User: An aspartate at the end of a helix stands out in this site on a CARD domain-containing protein from Trichoplax. How does the nanobody meet it?

Target: MVLSKYITDIIDKEYPQILSDVPLVDIVFDLRSIGLISDDEVDKLKDGCQSNKERIFHFIKILKSRSDDNYFQFCCILKDSQVTHIQDLGRKLEIEANASRNERDNLTSRNQATSSRTKASKSNI

Starting nanobody: QVQLVETGGGLVQPGGSLRLSCTASGFTISGKIATWYRQAPGKQRELVAVIMGRSNSTNYTDSVRGRFTISRDNTKNMVYLQMNSLKPEDTAVYYCNVGKIESWGQGTQVTVSS

Predicted structure:
Amino acid sequence: MVLSKYITDIIDKEYPQILSDVPLVDIVFDLRSIGLISDDEVDKLKDGCQSNKERIFHFIKILKSRSDDNYFQFCCILKDSQVTHIQDLGRKLEIEANASRNERDNLTSRNQATSSRTKASKSNI
Amino acid sequence: QVQLVETGGGLVQPGGSLRLSCTASGFTISGKIATWYRQAPGKQRELVAVIMGRSNSTNYTDSVRGRFTISRDNTKNMVYLQMNSLKPEDTAVYYCNVGKIESWGQGTQVTVSS
């Protein structure tokens, strides 16, 4: 299963803060415990990277290959941190994903209803 | 001997409730993330609920949010899943994991049928 595009867009937008704030070495076993990463991936992330930049790059590739549920679980791990700005990143990532999901759901419902008086139709003109 | 044992499954009508228990022995659950997974016949195992080791913050898959509640009791070395408003699609074998310790395949069967 692959991550939804609206979530990958959030990850790409927030990449600088993820690189800065995510304490990946400290949370690899938490990520393993929820099944987001494998035992081999724990070894790679802990010991197989030369820099935090490389570590985060590899982790993001893994995260994009997992489920939407795994993304929200990752957000929960960040929110469980003792460090306030890491907690805040977890909340931010979760809130952005929920907001984007709600917006997509609203557009789908509106399209299925075929019209809305609250929006001008651009089609046919 | 490190072990996780799930209990509390059974047959229940739609709209009913069940409480699952996961008993850990041979290790301490305190500080460890606990999860509940389920697997329906012919489907892949899916994560249902997670509870954080330090804050006890929780998260749920969309299909169960508002109906299921994960909790833990570190002094009894147990993890729970309260399942309310059960639906036929909740029918599955339920497994618990704690930290890097996984259930070894027995689980507890939940069947929701009229």

Expert: That is the target's D80, hydrogen-bonded by the nanobody's R54 and S55 in CDR2. Nearby, binder I33 rests on target D30 and I77, and binder E102 forms a salt bridge with target R32. Numbering runs sequentially along each chain rather than by an antibody scheme. All structures and binding outcomes here are computed, not measured.

User: What does R54→K do to the nanobody?

Expert: The mutant ranks worse than the start. R54 bonds to target D80 through its backbone and lies against Q82, whereas lysine leaves the pose uncertain. Positive charge alone seems insufficient.

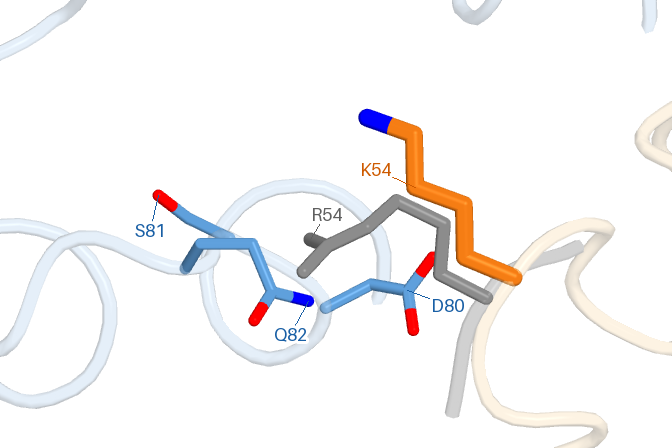
R54→K near target D80, S81 and Q82, with the old side chain gray, the new one orange and target residues blue. These views use one predicted model apiece and draw its polar contacts as dashes; the text counts only contacts that most of the models share.

User: And S55→T, next door?

Expert: The modelled interface improves greatly, making this the working design. Threonine keeps both hydrogen bonds to target D80 and adds packing against it, probably through its extra methyl. Binder R54 gains a bond to the target's S81 backbone, although the E102 salt bridge disappears.

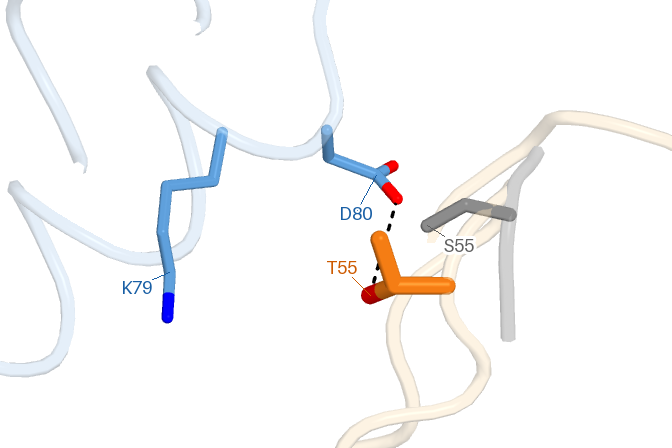
S55→T beside target K79 and D80.

User: What about S57→W, further along CDR2?

Expert: It scores far below the working design. Serine has no lasting target contact, and tryptophan yields no reliable pose. Bulk may be the trouble, but the contacts cannot say.

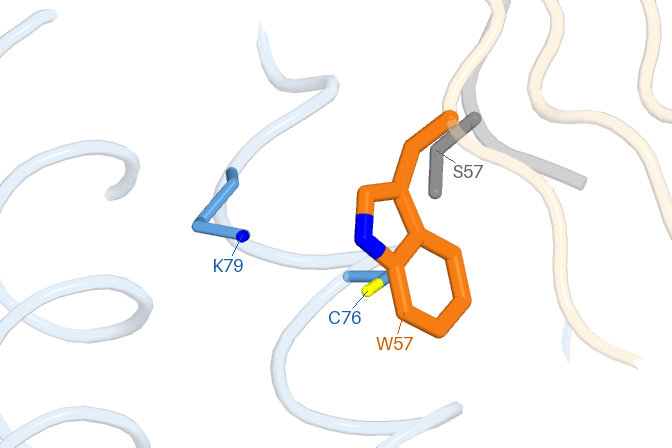
S57→W with target C76 and K79.

User: How does G53→T/I101→N fare?

Expert: Predicted binding is sharply reduced. In CDR2, G53 bonds to target D80 through its backbone, while I101 in CDR3 only grazes target R32. The mutant finds no dependable pose, and either swap could be responsible.

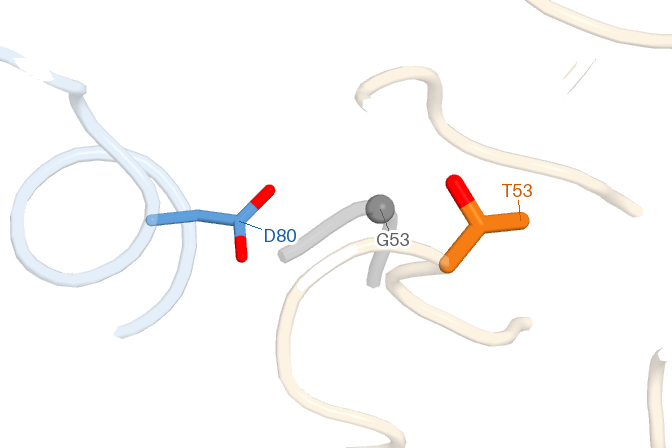
G53→T near target D80, overlaid on the earlier pose.

User: And G53→I alone?

Expert: This also ranks far worse, with no convincing pose. Isoleucine, like threonine, branches close to the backbone, which may disturb the loop's bond to target D80.

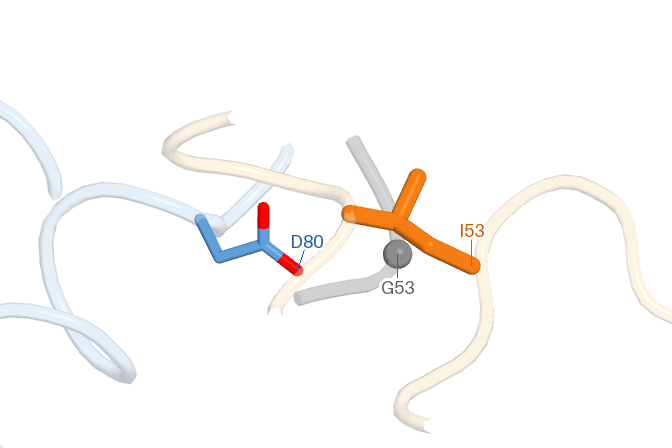
G53→I near target D80, superimposed on the earlier pose.

User: What happens with I33→H/T55→E?

Expert: The modelled interface deteriorates badly, and the pose becomes uncertain. Histidine puts a polar ring where CDR1 packs on target D30 and I77, and glutamate brings negative charge to target D80. Both are plausible causes, but they are not separated here.

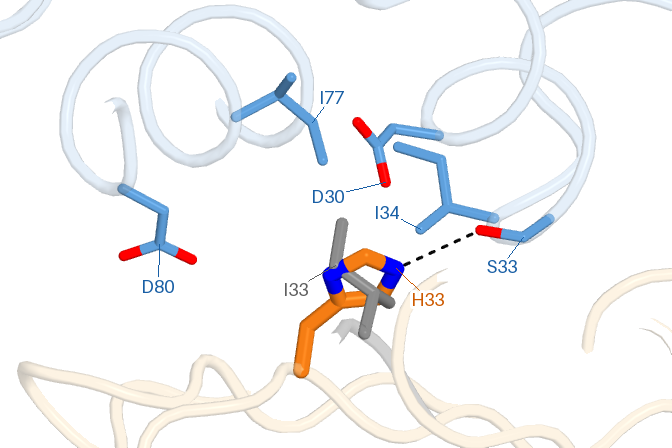
I33→H among target D30, S33, I34, I77 and D80.

User: Tyrosine also has a hydroxyl. What of T55→Y?

Expert: It scores below the working design. The nanobody sits differently, and Y55 makes no steady contact where threonine held target D80. The ring probably carries the hydroxyl too far out.

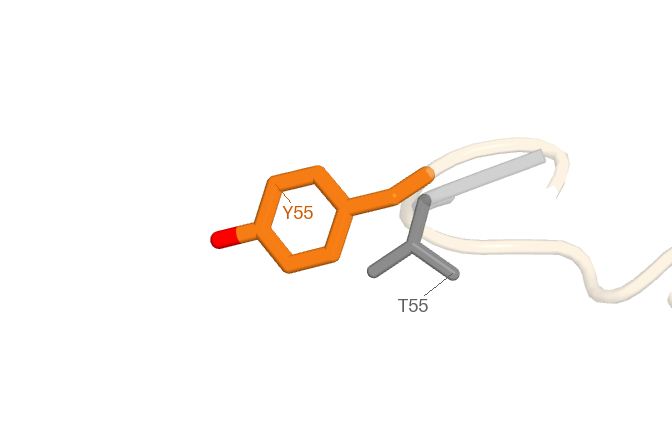
T55→Y, with the old binder overlaid on the new pose and no target residue close enough to draw.

User: How about I33→R?

Expert: That swap is predicted to impair binding severely. Isoleucine's packing on target D30 and I77 gives way to an unresolved pose. Despite the nearby acid, this position seems to prefer a nonpolar side chain.

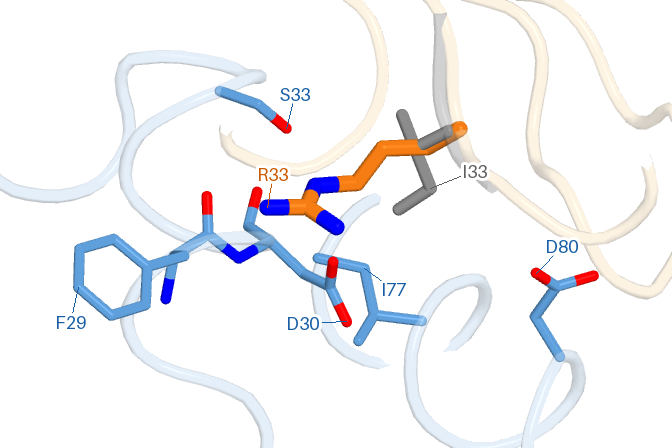
I33→R laid onto the earlier pose, with target F29, D30, S33, I77 and D80.

User: And S57→R/N59→D in CDR2?

Expert: The pair ranks far worse. In a different pose, R57 forms a salt bridge with target D80. D59 trades asparagine's hydrogen bond to target D69 for a salt bridge with K79, but approaches the like-charged E94. New salt bridges apparently do not make up for the original arrangement.

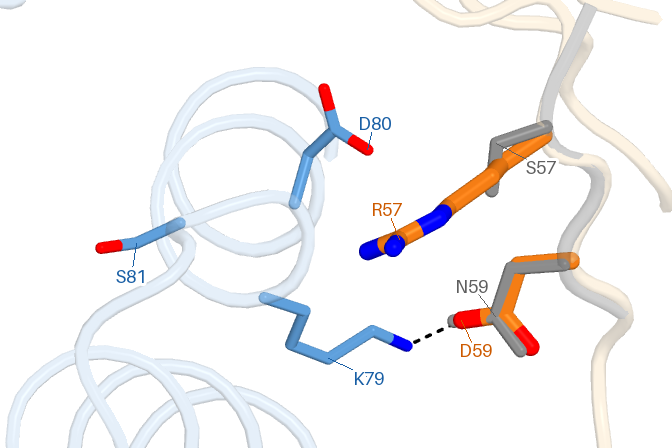
S57→R/N59→D with target K79, D80 and S81, the old binder laid onto the new pose.

User: What does N59→S do by itself?

Expert: Predicted binding drops steeply, and no pose is trustworthy. Serine may be too short to replace asparagine's bond to target D69.

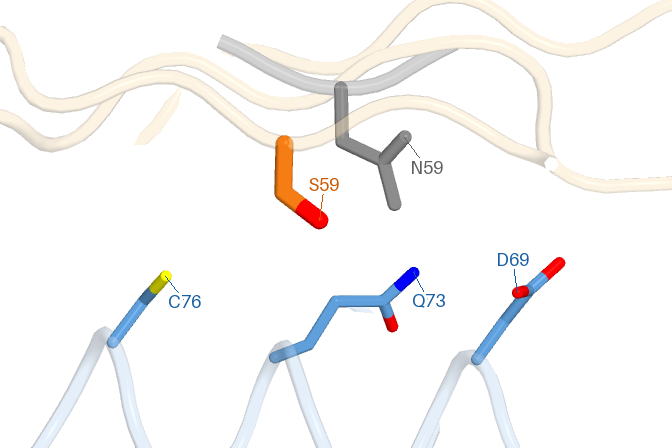
N59→S near target D69, Q73 and C76.

User: How does R54→Y compare?

Expert: It scores below the working design. Tyrosine retains the backbone bond to target D80 and the packing on D80 and Q82, and binder E102 regains its salt bridge. However, arginine's bonds to the target's D80 and S81 backbone vanish, suggesting that its guanidinium group matters.

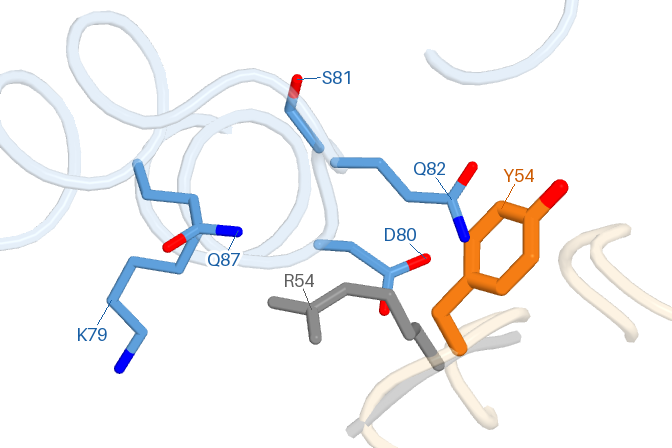
R54→Y with target K79, D80, S81, Q82 and Q87.

User: What about G53→K?

Expert: Predicted binding is improved, and the working design takes on K53. Lysine preserves the backbone bond to target D80 and adds packing and a salt bridge with D30. Binder N59 also gains contact with target C76, and binder T61 bonds to D69. So there is room here, and the earlier losses may reflect branching or a lack of positive charge.

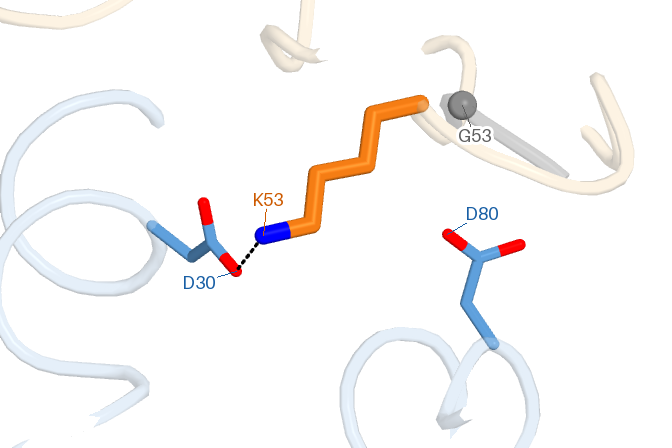
G53→K with target D30 and D80.

User: And I33→M/E102→R?

Expert: Together they rank better, and both are carried forward. Methionine maintains the nonpolar packing on target D30 and I77. In CDR3, where E102 had no steady partner, R102 lies against target R32 despite their like charges. Binder G99 and K100 gain backbone bonds to target S33 and R32, and N59 bonds to Q73, while binder Y37 loses its bond to target I34. Neither swap can be credited alone.

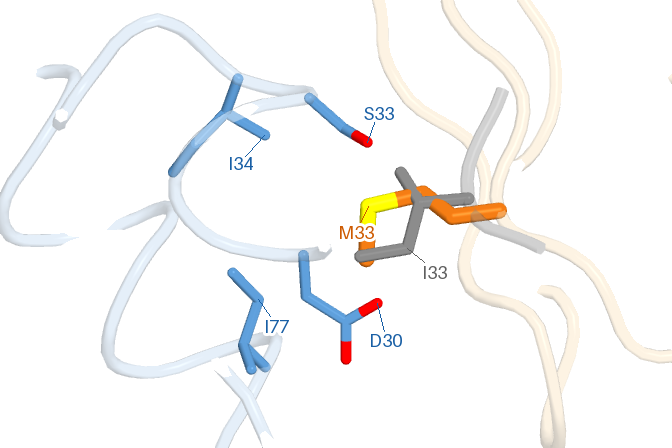
I33→M with target D30, S33, I34 and I77.

User: What comes of R54→G/R102→S?

Expert: The modelled interface deteriorates markedly. G54 keeps only its backbone bond to target D80, and S102 loses touch with the target. The pose shifts, costing binder K53 its bond to D80 and N59 its bond to Q73. The loss fits the other swaps at 54, though S102 may contribute.

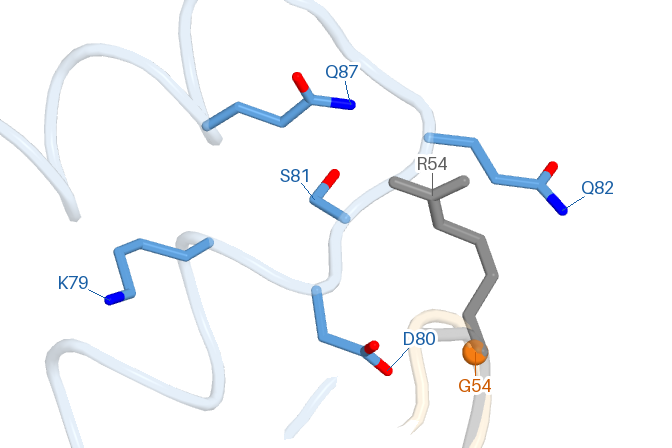
R54→G near target K79, D80, S81, Q82 and Q87.

User: How does A34→M/V98→W turn out?

Expert: It scores above the working design and replaces it. Position 34 in CDR1 has no steady target contact before or after, and in CDR3, W98 merely brushes target F29 and S33, where valine had no partner. The benefit may be indirect: binder M33 gains a backbone bond to target S33 and packs on I34, although binder N59 and K100 lose their bonds to Q73 and R32.

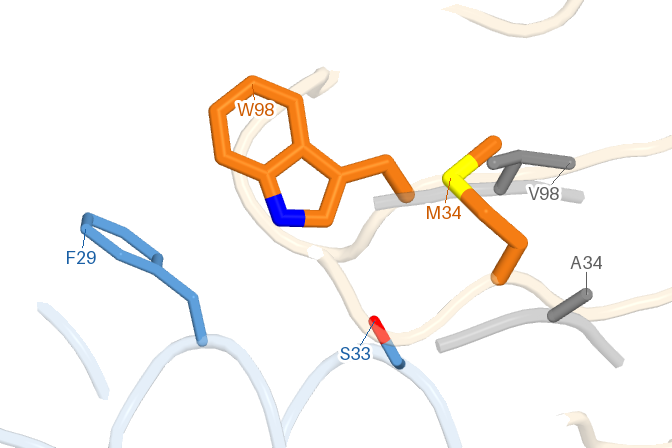
A34→M/V98→W near target F29 and S33.

User: And K100→R/R102→E in CDR3?

Expert: This mutant ranks worse. Either side chain at 100 rests on target F29. R102, however, now has salt bridges with target D39 and D43 in the working design, whereas glutamate hardly reaches D39. Binder M33 also loses its newest contacts. Charge reversal beside two acids is the likelier cause, though it is not isolated.

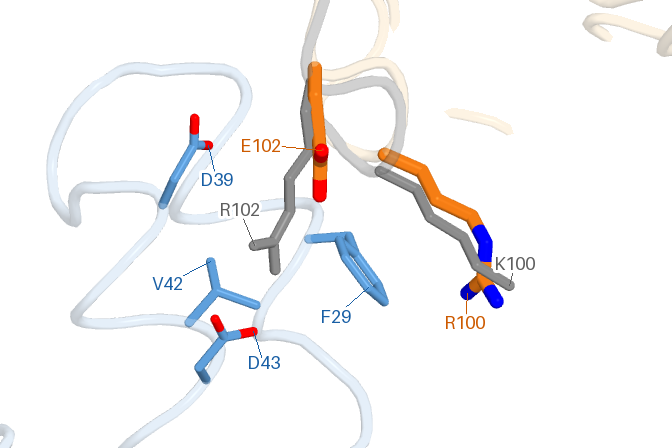
K100→R/R102→E with target F29, D39, V42 and D43.

User: Which design is best overall?

Expert: The one carrying I33→M/A34→M/G53→K/S55→T/V98→W/E102→R. It ranks far better than the start, and its predicted interface is confident.

Its sequence: QVQLVETGGGLVQPGGSLRLSCTASGFTISGKMMTWYRQAPGKQRELVAVIMKRTNSTNYTDSVRGRFTISRDNTKNMVYLQMNSLKPEDTAVYYCNWGKIRSWGQGTQVTVSS

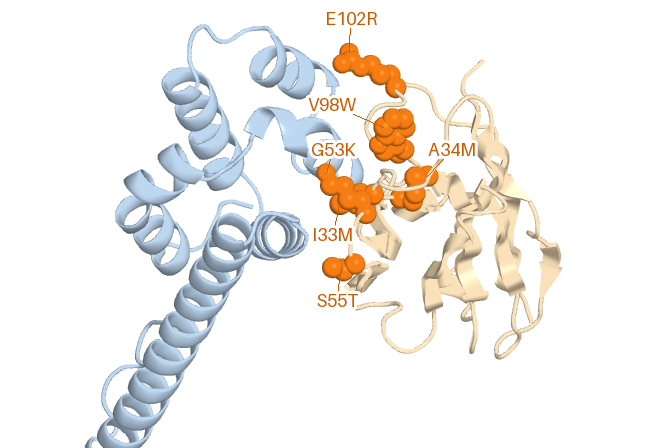
The final complex, with the target pale blue, the binder pale orange and side chains changed from the start as orange spheres.

User: So what does this target want from a binder?

Expert: The predictions favor a CDR2 that holds target D80 with backbone bonds from positions 53 to 55. They prefer lysine at 53 to reach target D30, arginine at 54 to bond with the D80 and S81 backbone, and a compact threonine at 55. Asparagine at 59 is worth keeping, though its contacts vary.

Binder position 33 suits a nonpolar side chain against target D30, I34 and I77, with framework L47 and V50 also covering I34, and Y37 bonding to the target's S33 and G35 backbone. In CDR3, K100 rests on target F29 and a positive residue at 102 complements D39 and D43, although that preference, like M34 and W98, comes only from paired swaps.

The predictions disfavor branching near the backbone at 53, replacing R54, bulk at 55 or 57, arginine at 33, serine at 59 and, more tentatively, acids facing the target's aspartates.